Target, the Ylxp-like protein from Clostridium: MIIGTAEIVIRISWANSLKEKRMVSRSILAKIKNKFNISVAEIENMDEHKKLTIGLCCVSNSTNKSNEIINEVINFIYDNTEGEVIDVFTEIL

Starting nanobody binder, numbered sequentially rather than by an antibody scheme: QVQLVESGGGLVQPGRSLRLSCAASGYTGTLYSVAWYRQAPGKQRELVASIIFDRSINYADSVKGRFTISRDNGKNTVYLQMNSLKPEDTAVYYCNVGARNYWGQGTQVTVSS

Predicted starting complex, target first:
């Protein structure tokens, strides 16, 4: 069993409240869940309104397949986010 | 344990080029978020260039137009192509994976006549 993981950090420089960040967070998470069969959530920096940290994981039978899924999700985030991606970290378990 | 290894440094004359490489070992992920820093003697480390995925690329003003950062998706390696080198570019160059604060040992670049 191969588990692919990624952590994506998005800066929302215009957000001035946790309410505004939650709207961005809920929007991108919903889009990801609708498009991909993966586990995804906000995982860190819950009290920081200008910083959104998304964690995800997927299950597959190969490292190559996990990397492909992760790559597709990262591209989707870039294409659909209202913020700036400032970090991406991946790991295969 | 993750190790980052820089290579490609050396002594060159002004106006010449070098290509630095940063390769990961013991790392199971892909090098999507990598930055190059440099540190001259007696100075603080400074950002030179950064790349996230293939979508976010940034350069320090002092190297813009001369340096190019790139990734090789198949080799888990990040490069810094350094053209038109100047004596002011003399430093130890480090690669960094920011999210986990992994650093290489550095590679020396010396530009002098």
């Amino acid at each position: 069993m191969i588990i692919g993981t990624a952590e994506i950090v998005i800066r929302i420089s215009w957000a001035n409240s946790l309410k505004e960040k939650r709207m961005v967070s809920r929007s991108i998470l919903a889009k990801i869940k609708n498009k991909f069969n993966i586990s995804v959530a906000e995982i860190e920096n819950m009290d920081e309104h200008k910083k959104l940290t998304i964690g995800l994981c997927c299950v597959s039978n190969s490292t190559n397949k996990s990397n492909e899924i992760i790559n597709e999700v990262i591209n989707f985030i870039y294409d659909n986010t209202e913020g700036e991606v400032i970090d991406v970290f991946t790991e295969i378990l | 344990q993750v190790q980052l290894v820089e290579s490609g440094g050396g002594l060159v004359q002004p106006g010449r080029s070098l290509r630095l490489s940063c390769a990961a070992s013991g790392y199971t992920g892909t090098l999507y978020s990598v930055a190059w820093y440099r540190q001259a003697p007696g100075k603080q480390r400074e950002l030179v260039a950064s790349i996230i995925f293939d979508r976010s690329i940034n350069y320090a003003d002092s190297v813009k137009g001369r340096f190019t950062i790139s990734r090789d998706n198949g080799k888990n390696t990040v490069y810094l192509q350094m053209n038109s080198l100047k004596p002011e570019d003399t430093a130890v160059y480090y690669c960094n994976v920011g999210a986990r604060n992994y650093w290489g040992q550095g590679t020396q670049v010396t530009v002098s006549s």

All structures and effects described here come from computer predictions, not measurements.

## Step 1: Y32I and S33R

Q: In which direction does predicted binding move with Y32I and S33R in the binder's CDR1?

A: Downward. Y32 packs on target I74, V88 and T90, whereas I32 reaches only N71 and I74. R33 replaces the serine's hydrogen bond to target D87 with a salt bridge, but the binder shifts, and its Y27 loses hold of target F89 and T90. Either substitution could be responsible.

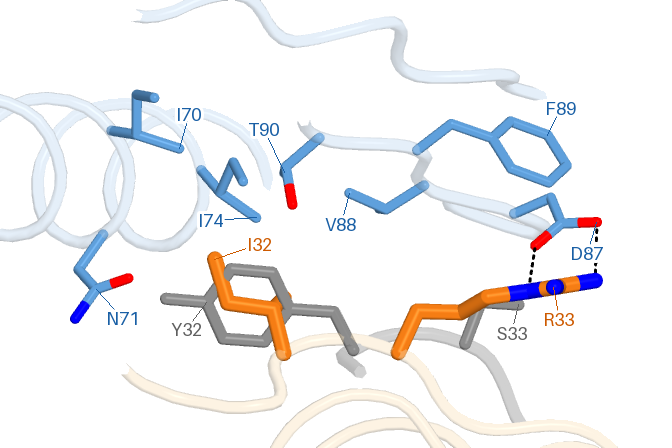
Y32I and S33R near target I74, D87 and V88, with old side chains gray, new ones orange and target residues blue. These views use one predicted model apiece and draw its polar contacts as dashes; some don't hold up in repeat predictions, and the text doesn't count them.

## Step 2: T28K and S33Y

Q: In a word or two, what is the modelled binding consequence of T28K with S33Y, both in CDR1?

A: Steep decline. In the running best, T28 hydrogen-bonds to the backbone of target I92, and S33 to target D87. The variant cannot be placed reliably on the target. Both new side chains are larger and may not fit, but their effects cannot be separated.

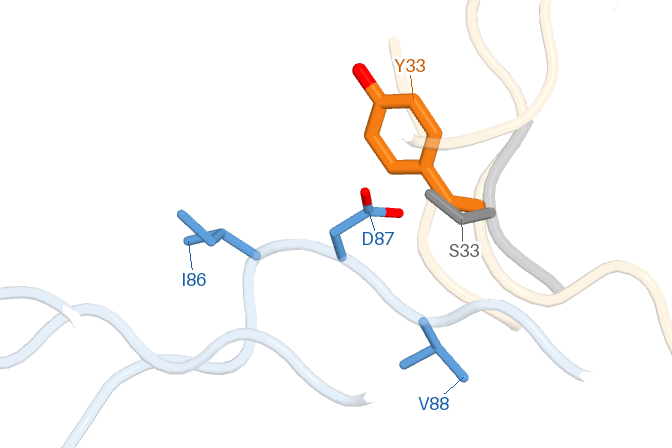
S33Y beside target I86, D87 and V88.

## Step 3: S33I

Q: What does S33I alone predict for target engagement?

A: Probably far weaker engagement. Again no dependable bound arrangement emerges, and here one substitution is enough. Isoleucine adds branched bulk beside target V88 and has no hydroxyl to offer target D87, which suggests that the site prefers a small polar side chain.

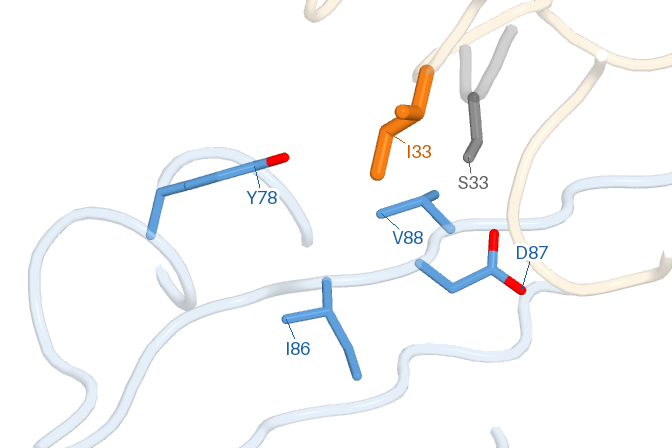
S33I with target Y78, I86, D87 and V88.

## Step 4: T30V and A99R

Q: Which way does computed binding go with T30V in CDR1 and A99R in CDR3?

A: Upward, and this variant becomes the running best. V30 keeps the backbone hydrogen bond to target T90 and adds packing on target N67. R99 keeps alanine's backbone bond to target D87 and its contact with F89, while also packing on target E7 and V9 and forming salt bridges with E7 and E44. A long, positive side chain suits that acidic patch, although V30 may share the credit.

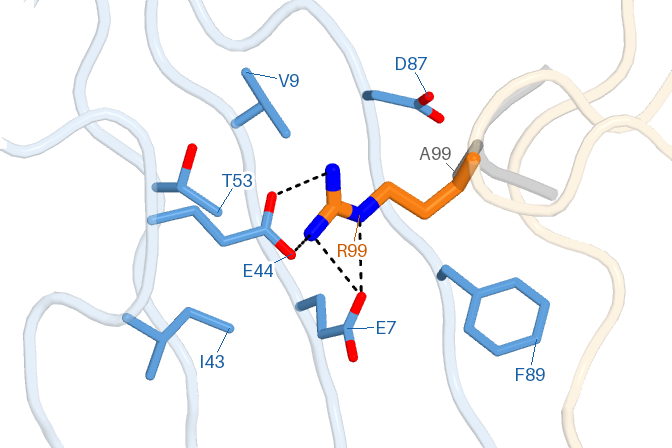
A99R among target E7, V9, E44, D87 and F89.

## Step 5: G29H and R100E

Q: How would you sum up the predicted binding effect of G29H in CDR1 with R100E in CDR3?

A: A large decline. The variant has no trustworthy position on the target. R100 forms a salt bridge with target E7 and packs on F89, so a glutamate there could be repelled. Histidine may also crowd the spot where G29 skims target T90, E91 and I92.

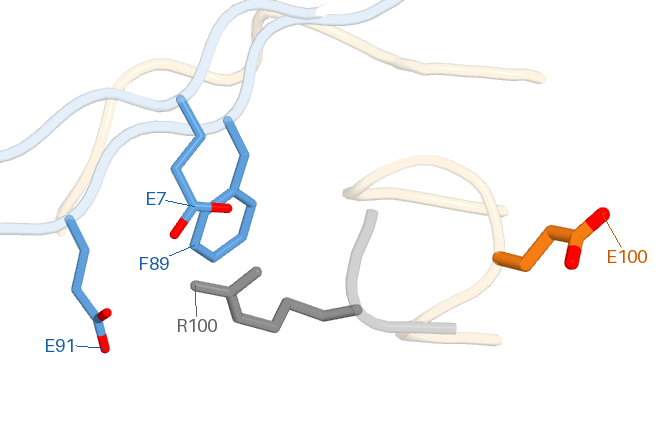
R100E, overlaid on the earlier design's pose, with target E7, F89 and E91.

## Step 6: F53I

Q: What is the expected consequence of F53I, in CDR2, for engaging the target?

A: Probably stronger engagement, so F53I joins the running best. F53 lies against target helix residues N71, I74, N75 and Y78, while I53 touches only Y78. Nearby, binder Y32 gains packing on target N71, and binder I52 trades its backbone hydrogen bond to target Y78 for packing, while losing contact with D87. The smaller side chain may let its neighbours settle better, despite touching less itself.

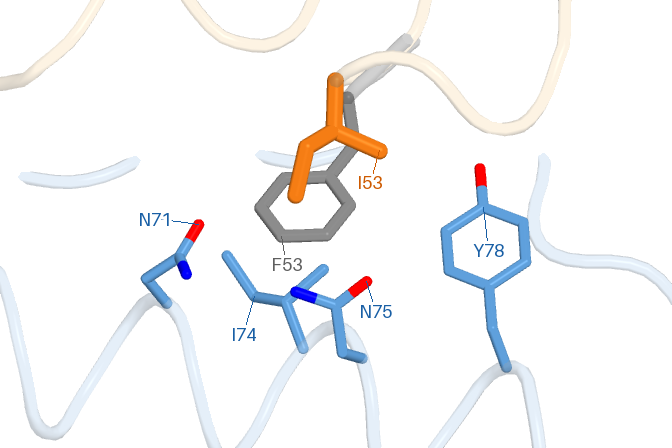
F53I facing target N71, I74, N75 and Y78.

## Step 7: Y27G

Q: Does Y27G, in CDR1, move modelled binding up, down or neither?

A: Down. Y27 packs on target F89 and hydrogen-bonds to the backbone of T90, while G27 makes no lasting contact. A new bond from binder Y32 to the backbone of target N67 does not rescue the variant. The cost could come from the lost contacts or from glycine making the loop more flexible.

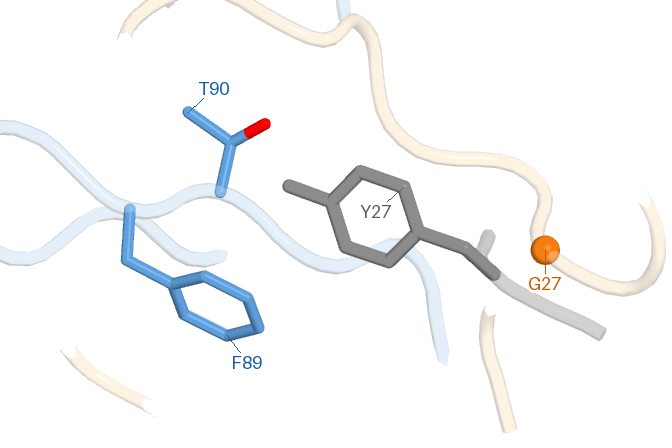
Y27G next to target F89 and T90.

## Step 8: T28F

Q: What verdict describes the predicted effect of T28F on binding?

A: Decline. T28 both packs on target I92 and hydrogen-bonds to its backbone. F28 only grazes target T63 and I92. The ring apparently finds no pocket to make up for the threonine's polar contact.

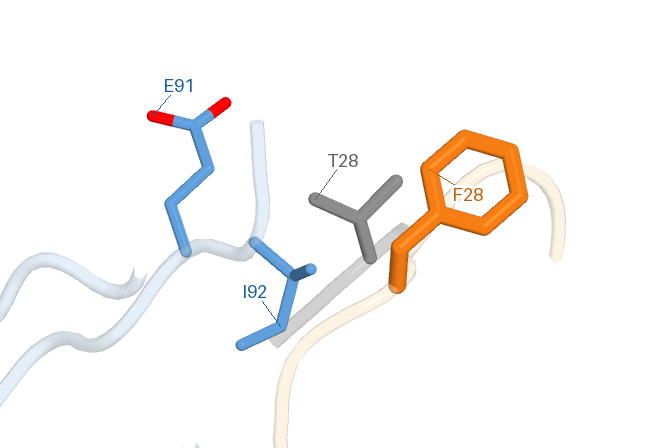
T28F near target E91 and I92.

## Step 9: T28F and I53V

Q: What would you predict for engagement when T28F is combined with I53V?

A: Probably much weaker engagement than the running best. This time F28 packs on target I92 and bonds through its backbone to target N67, while V53 touches target Y78 just as I53 does. The drop exceeds that of T28F alone, hinting that valine is too small, at least in this pairing. The contacts themselves do not explain the extra loss.

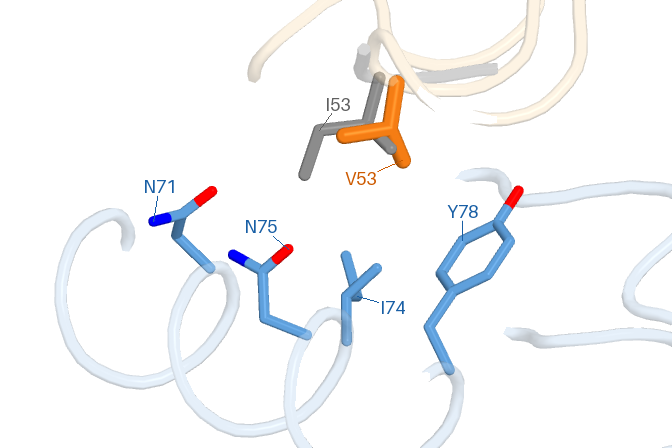
I53V with target N71, I74, N75 and Y78.

## Step 10: V30Q and V97I

Q: In which direction is binding expected to change with V30Q in CDR1 and V97I in CDR3?

A: Sharply downward. Q30 retains the valine's contacts with target N67 and T90, but I97 only brushes target F89, against which V97 packs. In CDR2, I52 loses its packing on target Y78 and V88, and S56 its hydrogen bond to Y78, though a few contacts form elsewhere. One or both larger side chains may disturb how the loops sit.

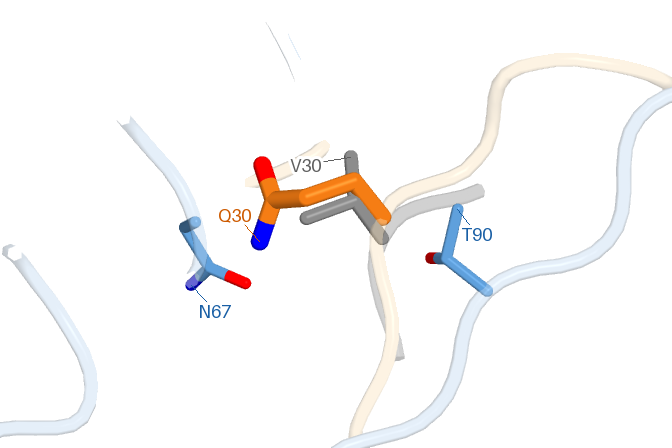
V30Q beside target N67 and T90.

## Step 11: G29D

Q: What does G29D in CDR1 do to computed binding?

A: Decline. Where glycine hardly meets the target, D29 gains a hydrogen bond to the backbone of target I92. However, binder Y27 loses target F89 and T90, and binder T28 stops packing on I92. Binder Y32 and I52 pick up contacts, but the rearrangement of CDR1 seems to cost more than it returns.

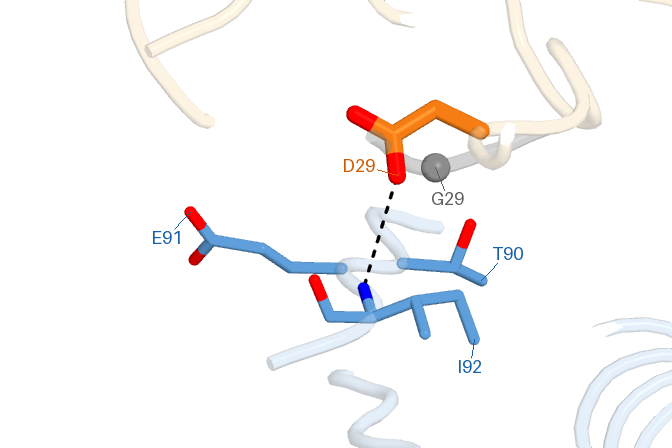
G29D along target T90, E91 and I92.

## Step 12: S33A and R55K

Q: Predict how S33A in CDR1 and R55K in CDR2 affect target engagement.

A: Probably far weaker engagement. A33 still packs on target V88 but cannot hydrogen-bond to D87. K55 still packs on target Y78 but loses arginine's hydrogen bond to N75 and salt bridge with D79. Keeping small size at one site and positive charge at the other is apparently not enough, though the share of each substitution is unknown.

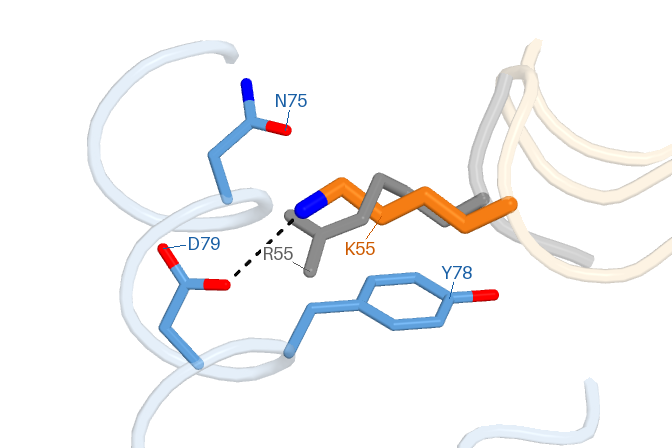
R55K facing target N75, Y78 and D79.

## Step 13: Y32E and R55H

Q: Which way do Y32E in CDR1 and R55H in CDR2 send predicted binding?

A: Far downward. No credible bound arrangement is found. In the running best, Y32 hydrogen-bonds to target N71 and packs on N71, I74, V88 and T90. Glutamate would put a charge against this partly nonpolar surface, while the short, mostly neutral histidine is unlikely to replace R55 opposite target D79. Either could account for the loss.

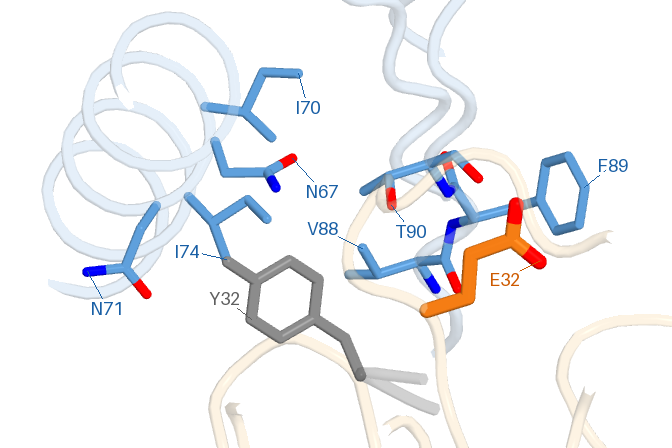
Y32E, overlaid on the earlier design's pose, near target N71, I74, V88 and T90.

## Step 14: Y27Q and Y102V

Q: Briefly, what is the modelled binding consequence of Y27Q in CDR1 with Y102V in CDR3?

A: Essentially none, and the running best stays. Both tyrosines pack on target F89, and neither replacement keeps a stable target contact. Meanwhile binder R100 gains a salt bridge with target E91, and binder R99 packs on target E7, which may compensate. The Y27 contacts therefore look dispensable in this setting, so the loss with Y27G may owe something to glycine itself.

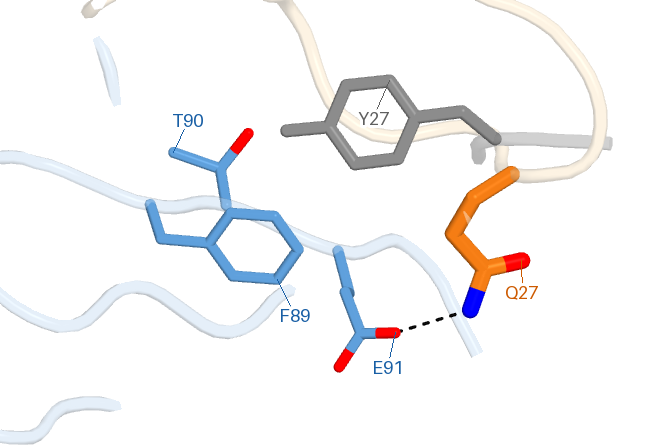
Y27Q with target F89, T90 and E91.

## Step 15: G98P

Q: What is G98P, in CDR3, predicted to do to engagement?

A: Probably strengthen it, and the substitution is carried into the running best. The contacts do not show why: glycine and proline both only skim target D87, and binder I52 loses its packing on target V85. Proline restricts the backbone, so it may steady the loop that presents binder R99 and R100.

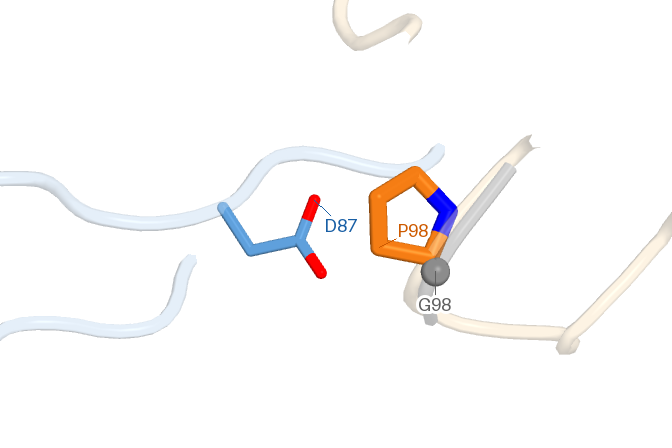
G98P near target D87.

## Step 16: Y102W

Q: In which direction does Y102W, in CDR3, shift computed binding?

A: Neither way to any real extent, so Y102 stays. Tryptophan packs on target F89 as tyrosine does, and its larger ring finds no new partner. Together with step 14, this suggests a tolerant position.

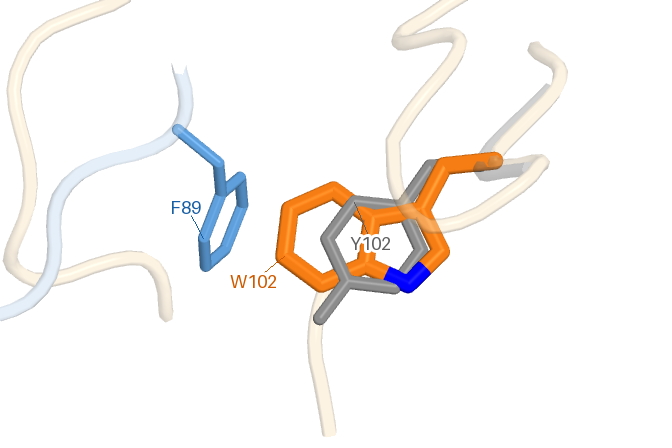
Y102W beside target F89.

## What this target wants

The overall best design carries T30V, F53I, G98P and A99R. It has a confidently modelled interface and is predicted to bind far better than the start.

Final sequence: QVQLVESGGGLVQPGRSLRLSCAASGYTGVLYSVAWYRQAPGKQRELVASIIIDRSINYADSVKGRFTISRDNGKNTVYLQMNSLKPEDTAVYYCNVPRRNYWGQGTQVTVSS

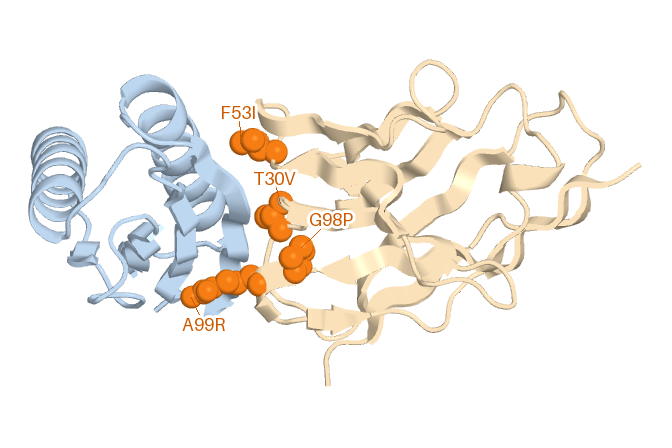
The final complex, with the target pale blue, the binder pale orange and the side chains that differ from the start as orange spheres.

Along the target strand from D87 to I92, the predictions favor a compact CDR1: serine at 33 to bond with target D87, threonine at 28 for target I92, and glycine at 29. Binder Y32 bridges this strand and the neighbouring helix, and both paired variants that replace it fare worse. On that helix, the predictions favor isoleucine at 53 against target Y78, flanked by binder I52 and S56, with arginine at 55 reaching target N75 and D79.

In CDR3 they favor proline at 98 and arginines at 99 and 100, facing the acidic patch of target E7 and E44 and packing on F89, as binder V97 also does. Support for V30, R55, V97, R99 and R100 comes only from paired substitutions. Binder positions 27 and 102 appear more forgiving, although glycine at 27 is disfavored.

The predictions argue against bulk at binder positions 28 and 33, aspartate at 29 and, less certainly, acidic residues at 32 and 100. They also argue against adding a contact at the expense of those around it.